A nanobody against an actinomycete acyl carrier protein

The starting design is a nanobody of 126 residues with no well-defined position on its target, an acyl carrier protein from Actinomycetes. Every structure and every effect on binding described here is computed, not measured.

Target sequence: MSETPWPAAFADILARHLPLAEGPVPGDAALSDLGLDSLGTVSLVMELEDSLDIAIPDELLVAETFHTAATLWAATSDLLARA

Starting design: QVQLVESGGGLVQAGDSLRLSCAASGRRYSVFDMAWFRQAPGKEREFVAAILSSGGSTYYADSVRGRFTISKDNAKNTVNLRMNSLKSEDTAIYYCAAILLLDPDALDAESEYLYWGQGTQVTVSS

Here is the predicted structure of the unmutated complex.
Amino acid sequence: MSETPWPAAFADILARHLPLAEGPVPGDAALSDLGLDSLGTVSLVMELEDSLDIAIPDELLVAETFHTAATLWAATSDLLARA
Amino acid sequence: QVQLVESGGGLVQAGDSLRLSCAASGRRYSVFDMAWFRQAPGKEREFVAAILSSGGSTYYADSVRGRFTISKDNAKNTVNLRMNSLKSEDTAIYYCAAILLLDPDALDAESEYLYWGQGTQVTVSS
Repeated sequence: MSETPWPAAFADILARHLPLAEGPVPGDAALSDLGLDSLGTVSLVMELEDSLDIAIPDELLVAETFHTAATLWAATSDLLARA
Repeated sequence: QVQLVESGGGLVQAGDSLRLSCAASGRRYSVFDMAWFRQAPGKEREFVAAILSSGGSTYYADSVRGRFTISKDNAKNTVNLRMNSLKSEDTAIYYCAAILLLDPDALDAESEYLYWGQGTQVTVSS
């Protein structure tokens, strides 16, 4: 069993916005391949901010941030550490 | 919510130039990629041009490439479409639209655009 580097809360939020994912999300899989689109990205940002009590700065709303679960976690974990 | 308001439409003659503006406001308006679409009477709405919020990359439909220029004015929070060498085929209602993280391979995916303006009429007489 592969331990993810992120909490279950993050994993649950992410999976709700990936309609093509069929199980645990691999850290290196492109989120767009798992069905993340523009509308889904907006919804994901809102849910992450609300559920994790963080504010994602505008400069992080770039394609690299939402490329994979690993890149998204790197961005959100940094914000959580500063909160 | 982002609000988009188009302006600058009007009646012009073929060969004339026209500049459309789209004023953006609301929560996080500056992070959205912006596009222009147009709809001629009796036709489907079609992609015209887009500009990315980050880096300023631009994209154009083949029918307007070389004639139209999309640009941003960050001081006024507007996205502009300069239309040169207008043709009667350019007659349409022009809509401004906003999308997060625009996919260059799916520029015309209208359902992905989250916010739309009410449109501005451009009429090109021959």

Residues are numbered sequentially along each chain, without an antibody numbering scheme. Each mutant is made from and compared with the reference, the best design up to that point, which is initially the starting design.

1. The first replacement is Ile99 to Thr in the binder's CDR3, where the isoleucine has no assignable target partner. Predicted binding is reduced. Threonine keeps the branched shape and adds a hydroxyl, but the nanobody's position remains uncertain and no contact explains the loss.

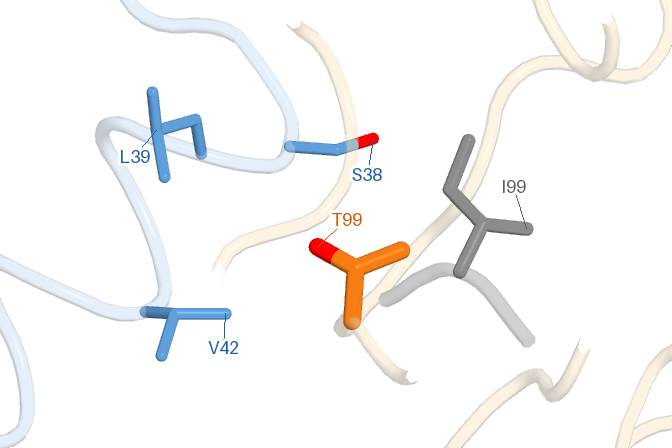
Ile99 to Thr with target Ser38, Leu39 and Val42, showing the old side chain in gray, the new one in orange and the target's residues in blue. Dashes in these pictures mark polar contacts in a single prediction; the text follows the consensus of the predictions, so the two can differ.

2. Ile99 to Thr is combined with Glu112 to Phe and Leu114 to Ile, all CDR3 sites without known contacts. This mutant is a poorer predicted binder. An aromatic ring takes the place of a charge at 112, but no reliable pose emerges, and the three effects cannot be separated.

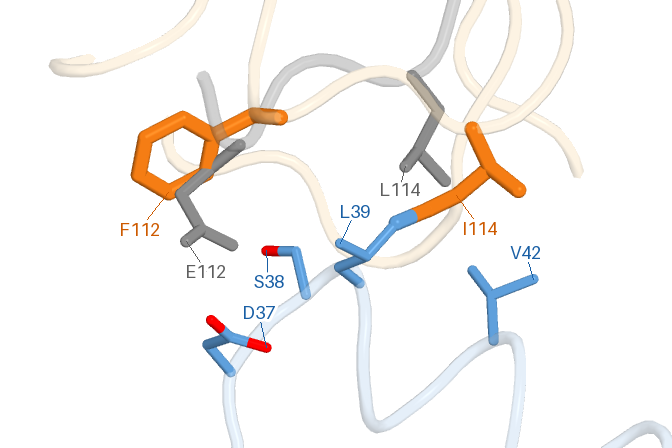
Leu114 to Ile and Glu112 to Phe, with target Asp37, Ser38, Leu39 and Val42.

3. In CDR1, Arg28 to Lys alters a residue whose partners are likewise undefined. Predicted affinity decreases. Lysine retains the positive charge while offering fewer hydrogen-bond donors, so the guanidinium group may matter, although there is no dependable interface in which to check this.

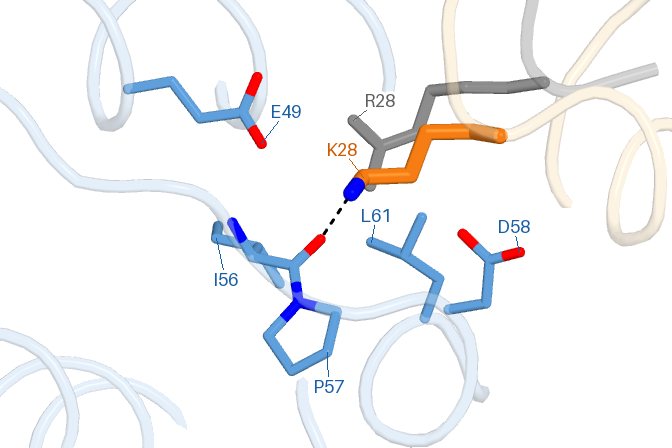
Arg28 to Lys, with target Glu49, Ile56, Asp58 and Leu61.

4. Ile99 to Val, Leu101 to Phe and Glu112 to Asn change three CDR3 residues that have no established contacts. Together they are predicted to destabilize the complex. They remove a carbon, add a ring and neutralize a charge, respectively, and leave the binding position unresolved.

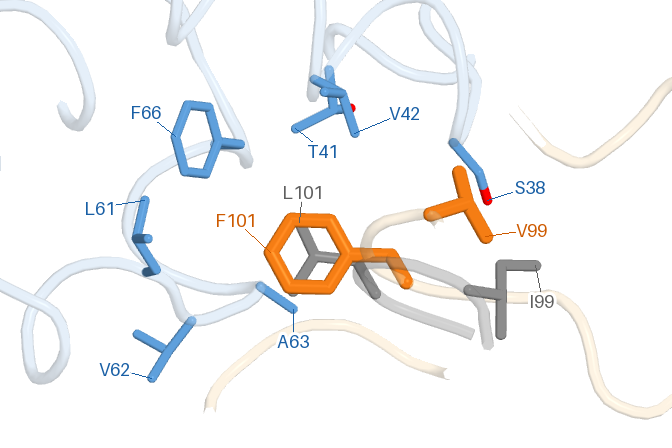
Leu101 to Phe and Ile99 to Val, with target Ser38, Val42, Val62, Ala63 and Phe66.

5. Arg28 to Lys is joined by Leu101 to Tyr and Leu114 to Phe, again at sites with no known partners. The mutant is predicted to bind worse and still lacks a settled pose. Lysine was unfavorable alone, so the result says little about the two aromatic rings.

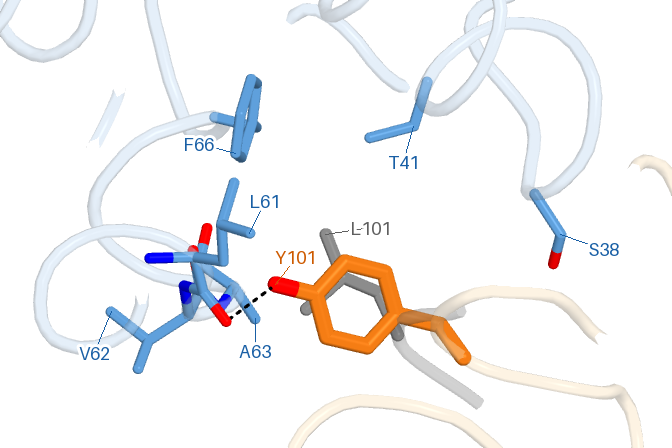
Leu101 to Tyr, with target Thr41, Leu61, Val62, Ala63 and Phe66.

6. Ile99 to Asn puts a polar amide in place of a hydrocarbon side chain with undetermined contacts. Predicted affinity falls, with the placement still uncertain. As with threonine, a loss of nonpolar surface is a possible but unconfirmed cause.

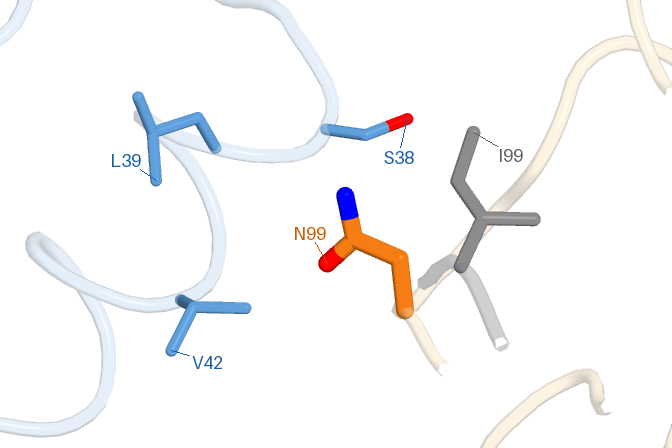
Ile99 to Asn, with target Ser38, Leu39 and Val42.

7. Arg28 to Gln, Ile99 to Leu and Leu114 to Asn span CDR1 and CDR3, neither of which has defined contacts. The result is a poorer predicted binder. A positive charge is gone and position 114 is polar, but no trustworthy pose shows which change matters.

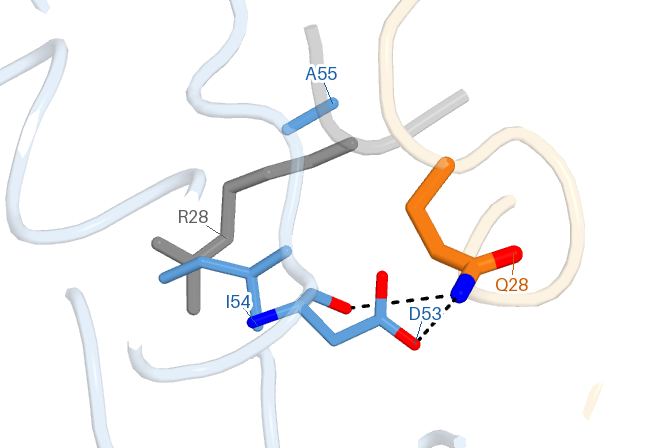
Arg28 to Gln, with target Asp53, Ile54 and Ala55, the old binder being laid onto the new pose.

8. Glu112 to Pro exchanges a flexible CDR3 acid, with no identified partner, for a rigid ring. The replacement is predicted to destabilize the complex, whose geometry stays unclear. Proline restricts the backbone and removes both its amide hydrogen and the carboxylate, any of which could be costly.

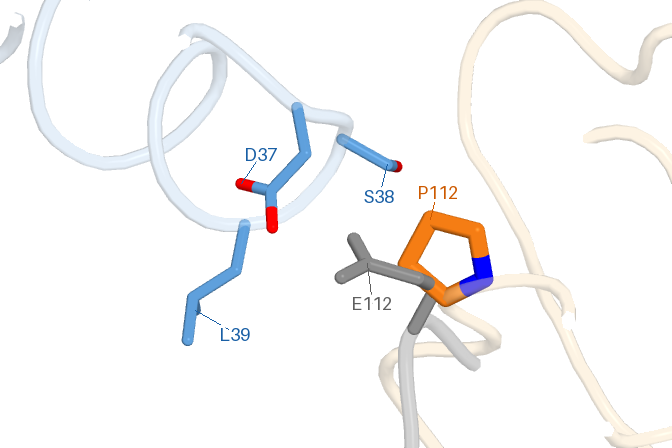
Glu112 to Pro, with target Asp37, Ser38 and Leu39.

9. Arg28 to Leu and Ser30 to Gly in CDR1 accompany Leu101 to Glu in CDR3, all at sites without assigned contacts. Predicted binding is reduced, and the nanobody finds no definite position. Making the binder more negative may be unhelpful against this acidic target.

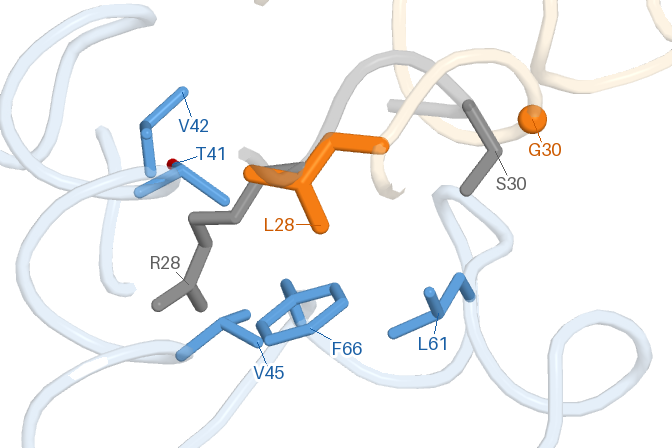
Arg28 to Leu and Ser30 to Gly, with target Thr41, Val42, Val45, Leu61 and Phe66, the old binder being laid onto the new pose.

10. Leu114 to Ala trims a CDR3 side chain of unknown contacts to a methyl group. Predicted affinity increases, and this mutant becomes the reference. A credible pose now appears, with Ala114 resting against Val42 in a helix of the target. The smaller side chain probably lets the loop approach this helix while keeping a nonpolar contact.

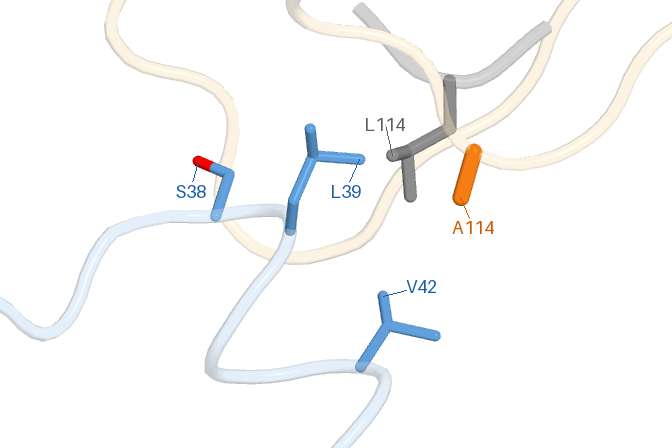
Leu114 to Ala, with target Ser38, Leu39 and Val42.

11. With Ala114 in place, Ile99 to Leu alters a residue that lies against the target's Ser38 and Leu39. Predicted binding is sharply reduced, and the defined pose is lost. The two side chains are isomers, which points to shape: moving the branch one carbon away from the backbone may disturb the loop or its fit to the helix.

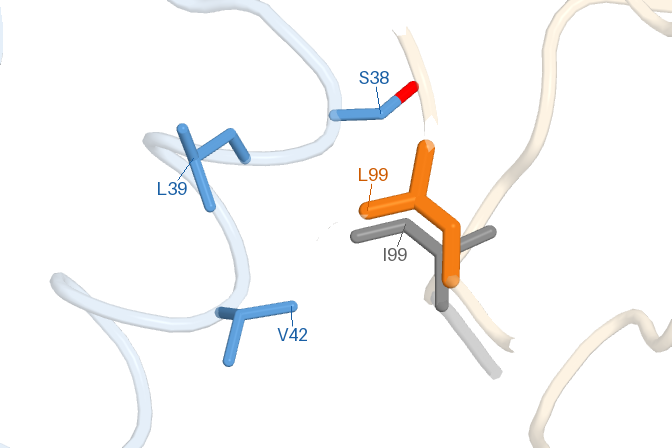
Ile99 to Leu, with target Ser38, Leu39 and Val42.

12. Met34 to Ser in CDR1 is combined with Ile99 to Thr and Ala109 to Arg in CDR3. Of the old residues, only Ile99 steadily touches the target, at Ser38 and Leu39. The mutant is a far better predicted binder, and all three replacements pass into the reference. Thr99 gives up Leu39 but packs against Ser38 and hydrogen-bonds to it. The binder's Glu112 gains two hydrogen bonds with Ser38, one from its backbone and one to the serine's backbone, despite coming close to the like charge of target Asp37. The backbone bond from the binder's Leu101 to Ser38 is lost, and Ser34 and Arg109 make no lasting target contact. The richer polar network plausibly accounts for the gain, but no single replacement can take the credit. Thr99 alone was unfavorable in the starting design, so any benefit from it appears to depend on the other changes, possibly including Ala114.

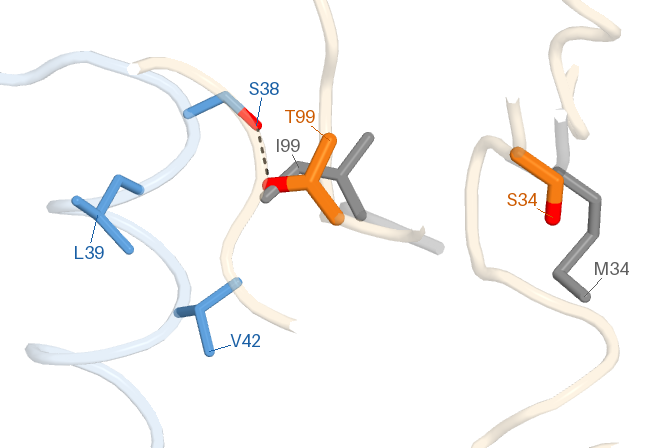
Ile99 to Thr and Met34 to Ser, with target Ser38, Leu39 and Val42.

13. Leu100 to Tyr, Leu101 to Tyr and Ala114 to Gly change three nonpolar CDR3 contacts. Leu100 and Ala114 touch target Val42, the backbone of Leu100 bonds to Ser38, and Leu101 covers Val62, Ala63 and Phe66. The combination is predicted to destabilize the complex greatly. Both tyrosines keep the old contacts and reach Thr41 and Leu61, with Tyr100 also meeting Val45 and Tyr101 bonding to the backbone of Val62. Gly114 only grazes Leu39 and Val42. In CDR1, Arg28 loses its salt bridge with target Glu49, its bond to the Ile56 backbone and its contact with Leu61. Arg27 instead pairs with target Asp58, and both Arg27 and Val31 meet Leu61. The rings may displace CDR1, or the missing methyl at 114 may loosen the fit. The added contacts evidently do not compensate, and the reference stands.

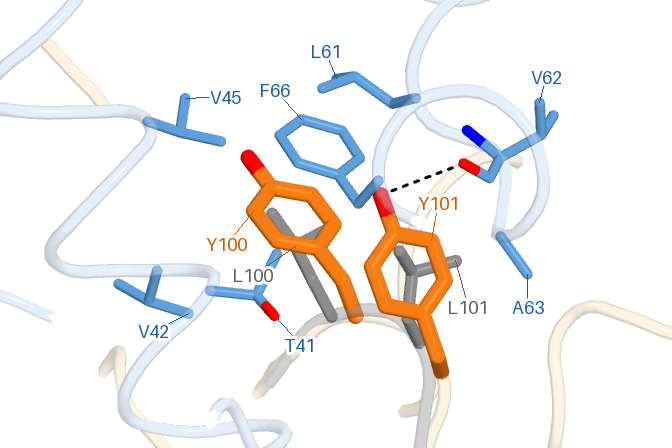
Leu101 to Tyr and Leu100 to Tyr, with target Thr41, Val42, Val45, Leu61, Val62, Ala63 and Phe66.

14. Glu112 to Asp shortens a CDR3 residue that sits near target Asp37, packs against Ser38 with two hydrogen bonds, and bonds backbone to backbone with Leu39. The mutant is predicted to bind worse. Asp112 keeps the packing, the Leu39 bond and the nearby like charge, but loses both bonds to Ser38. Elsewhere in the binder, Thr99 loses its bond to Ser38 and Arg27 its bond to the Ile56 backbone, while Leu101 regains its backbone bond to Ser38. Aspartate seems too short to sustain the network, yet still bears the likely repulsion.

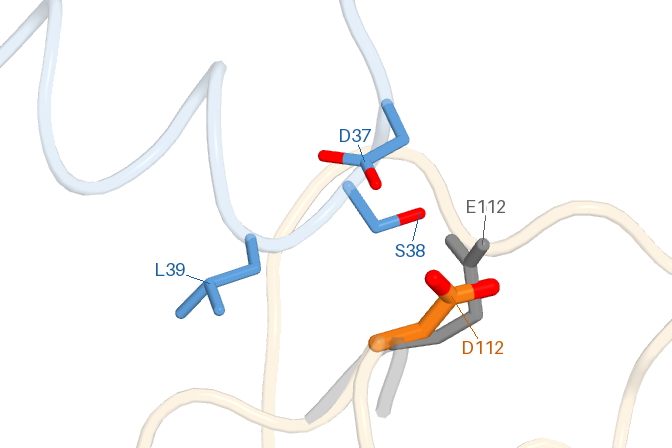
Glu112 to Asp, with target Asp37, Ser38 and Leu39.

15. Gly55 to Asp adds a charge in CDR2, where the glycine has no persistent target contact. Predicted binding is essentially unchanged, and the replacement is not kept. Asp55 also stays clear of the target, which probably explains the tolerance. The binder's Arg27 loses its bond to the Ile56 backbone at no evident cost.

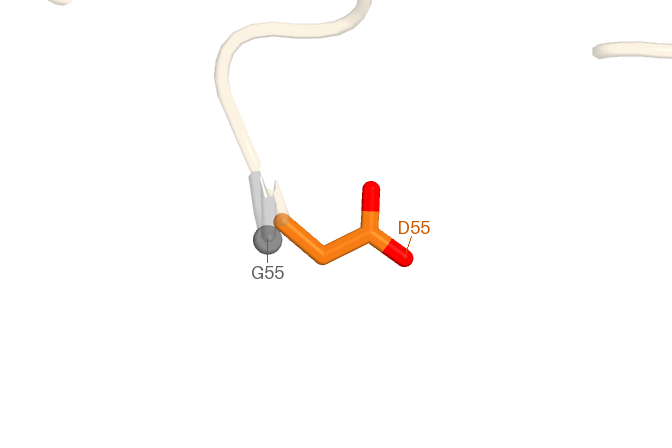
Gly55 to Asp, with no target residue close enough to be drawn.

16. Leu107 to Val shortens a CDR3 side chain that does not steadily engage the target. Predicted affinity stays about the same, so the reference is retained. Val107 forms no stable contact either, consistent with a site outside the interface, although the backbone of the binder's Glu112 loses its bond to Ser38.

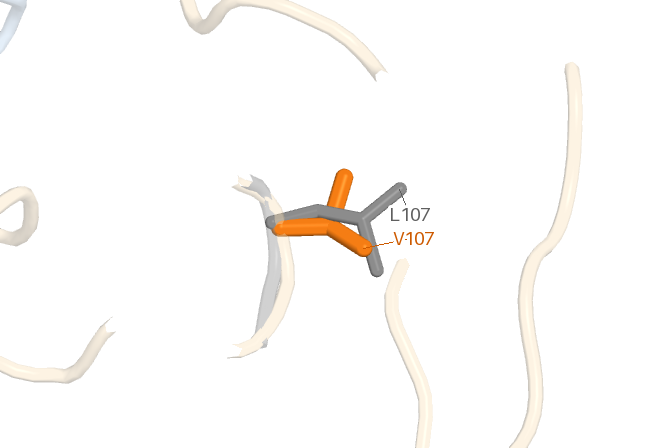
Leu107 to Val, with no target residue close enough to be drawn.

The best design is mutant 12, which carries Met34 to Ser, Ile99 to Thr, Ala109 to Arg and Leu114 to Ala. It is predicted to bind far better than the starting design, with an interface modelled at moderate confidence.

Final design: QVQLVESGGGLVQAGDSLRLSCAASGRRYSVFDSAWFRQAPGKEREFVAAILSSGGSTYYADSVRGRFTISKDNAKNTVNLRMNSLKSEDTAIYYCAATLLLDPDALDRESEYAYWGQGTQVTVSS

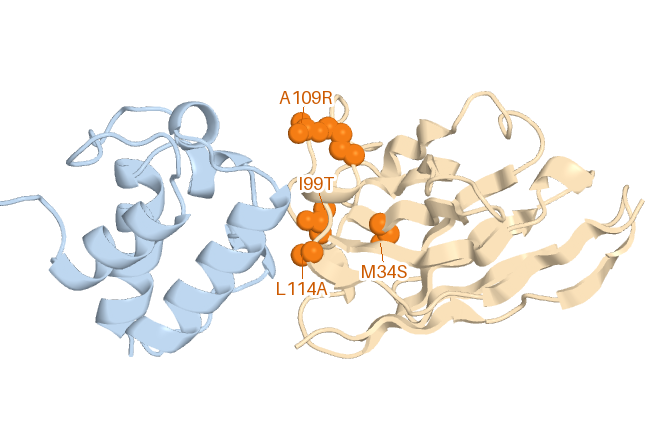
The final complex, with the target in pale blue, the binder in pale orange and the side chains that differ from the start as orange spheres.

The predictions favor a binder that combines hydrogen bonds, compact nonpolar packing and positive charge on this target. At the start of the target helix bearing Ser38 and Leu39, the preferred design offers the hydroxyl of Thr99, the backbone of Leu100 and a glutamate at 112, whose reach appears to suit the site better than aspartate's. Target Val42 is covered by Leu100, Tyr115 and a small side chain at 114, where alanine is favored over leucine. Leu101 supplies aliphatic packing against target Val62, Ala63 and Phe66. In CDR1, Arg27 and Arg28 both pair with target Glu49 and bond to the Ile56 backbone, while Val31 lies against Asp58.

The predictions argue against leucine at 99, aspartate at 112, and tyrosines at 100 and 101 combined with glycine at 114. Lysine at 28 and proline at 112 are also disfavored, though only on evidence from designs without a defined pose. The replacements tried at binder positions 55 and 107, away from the interface, make little predicted difference.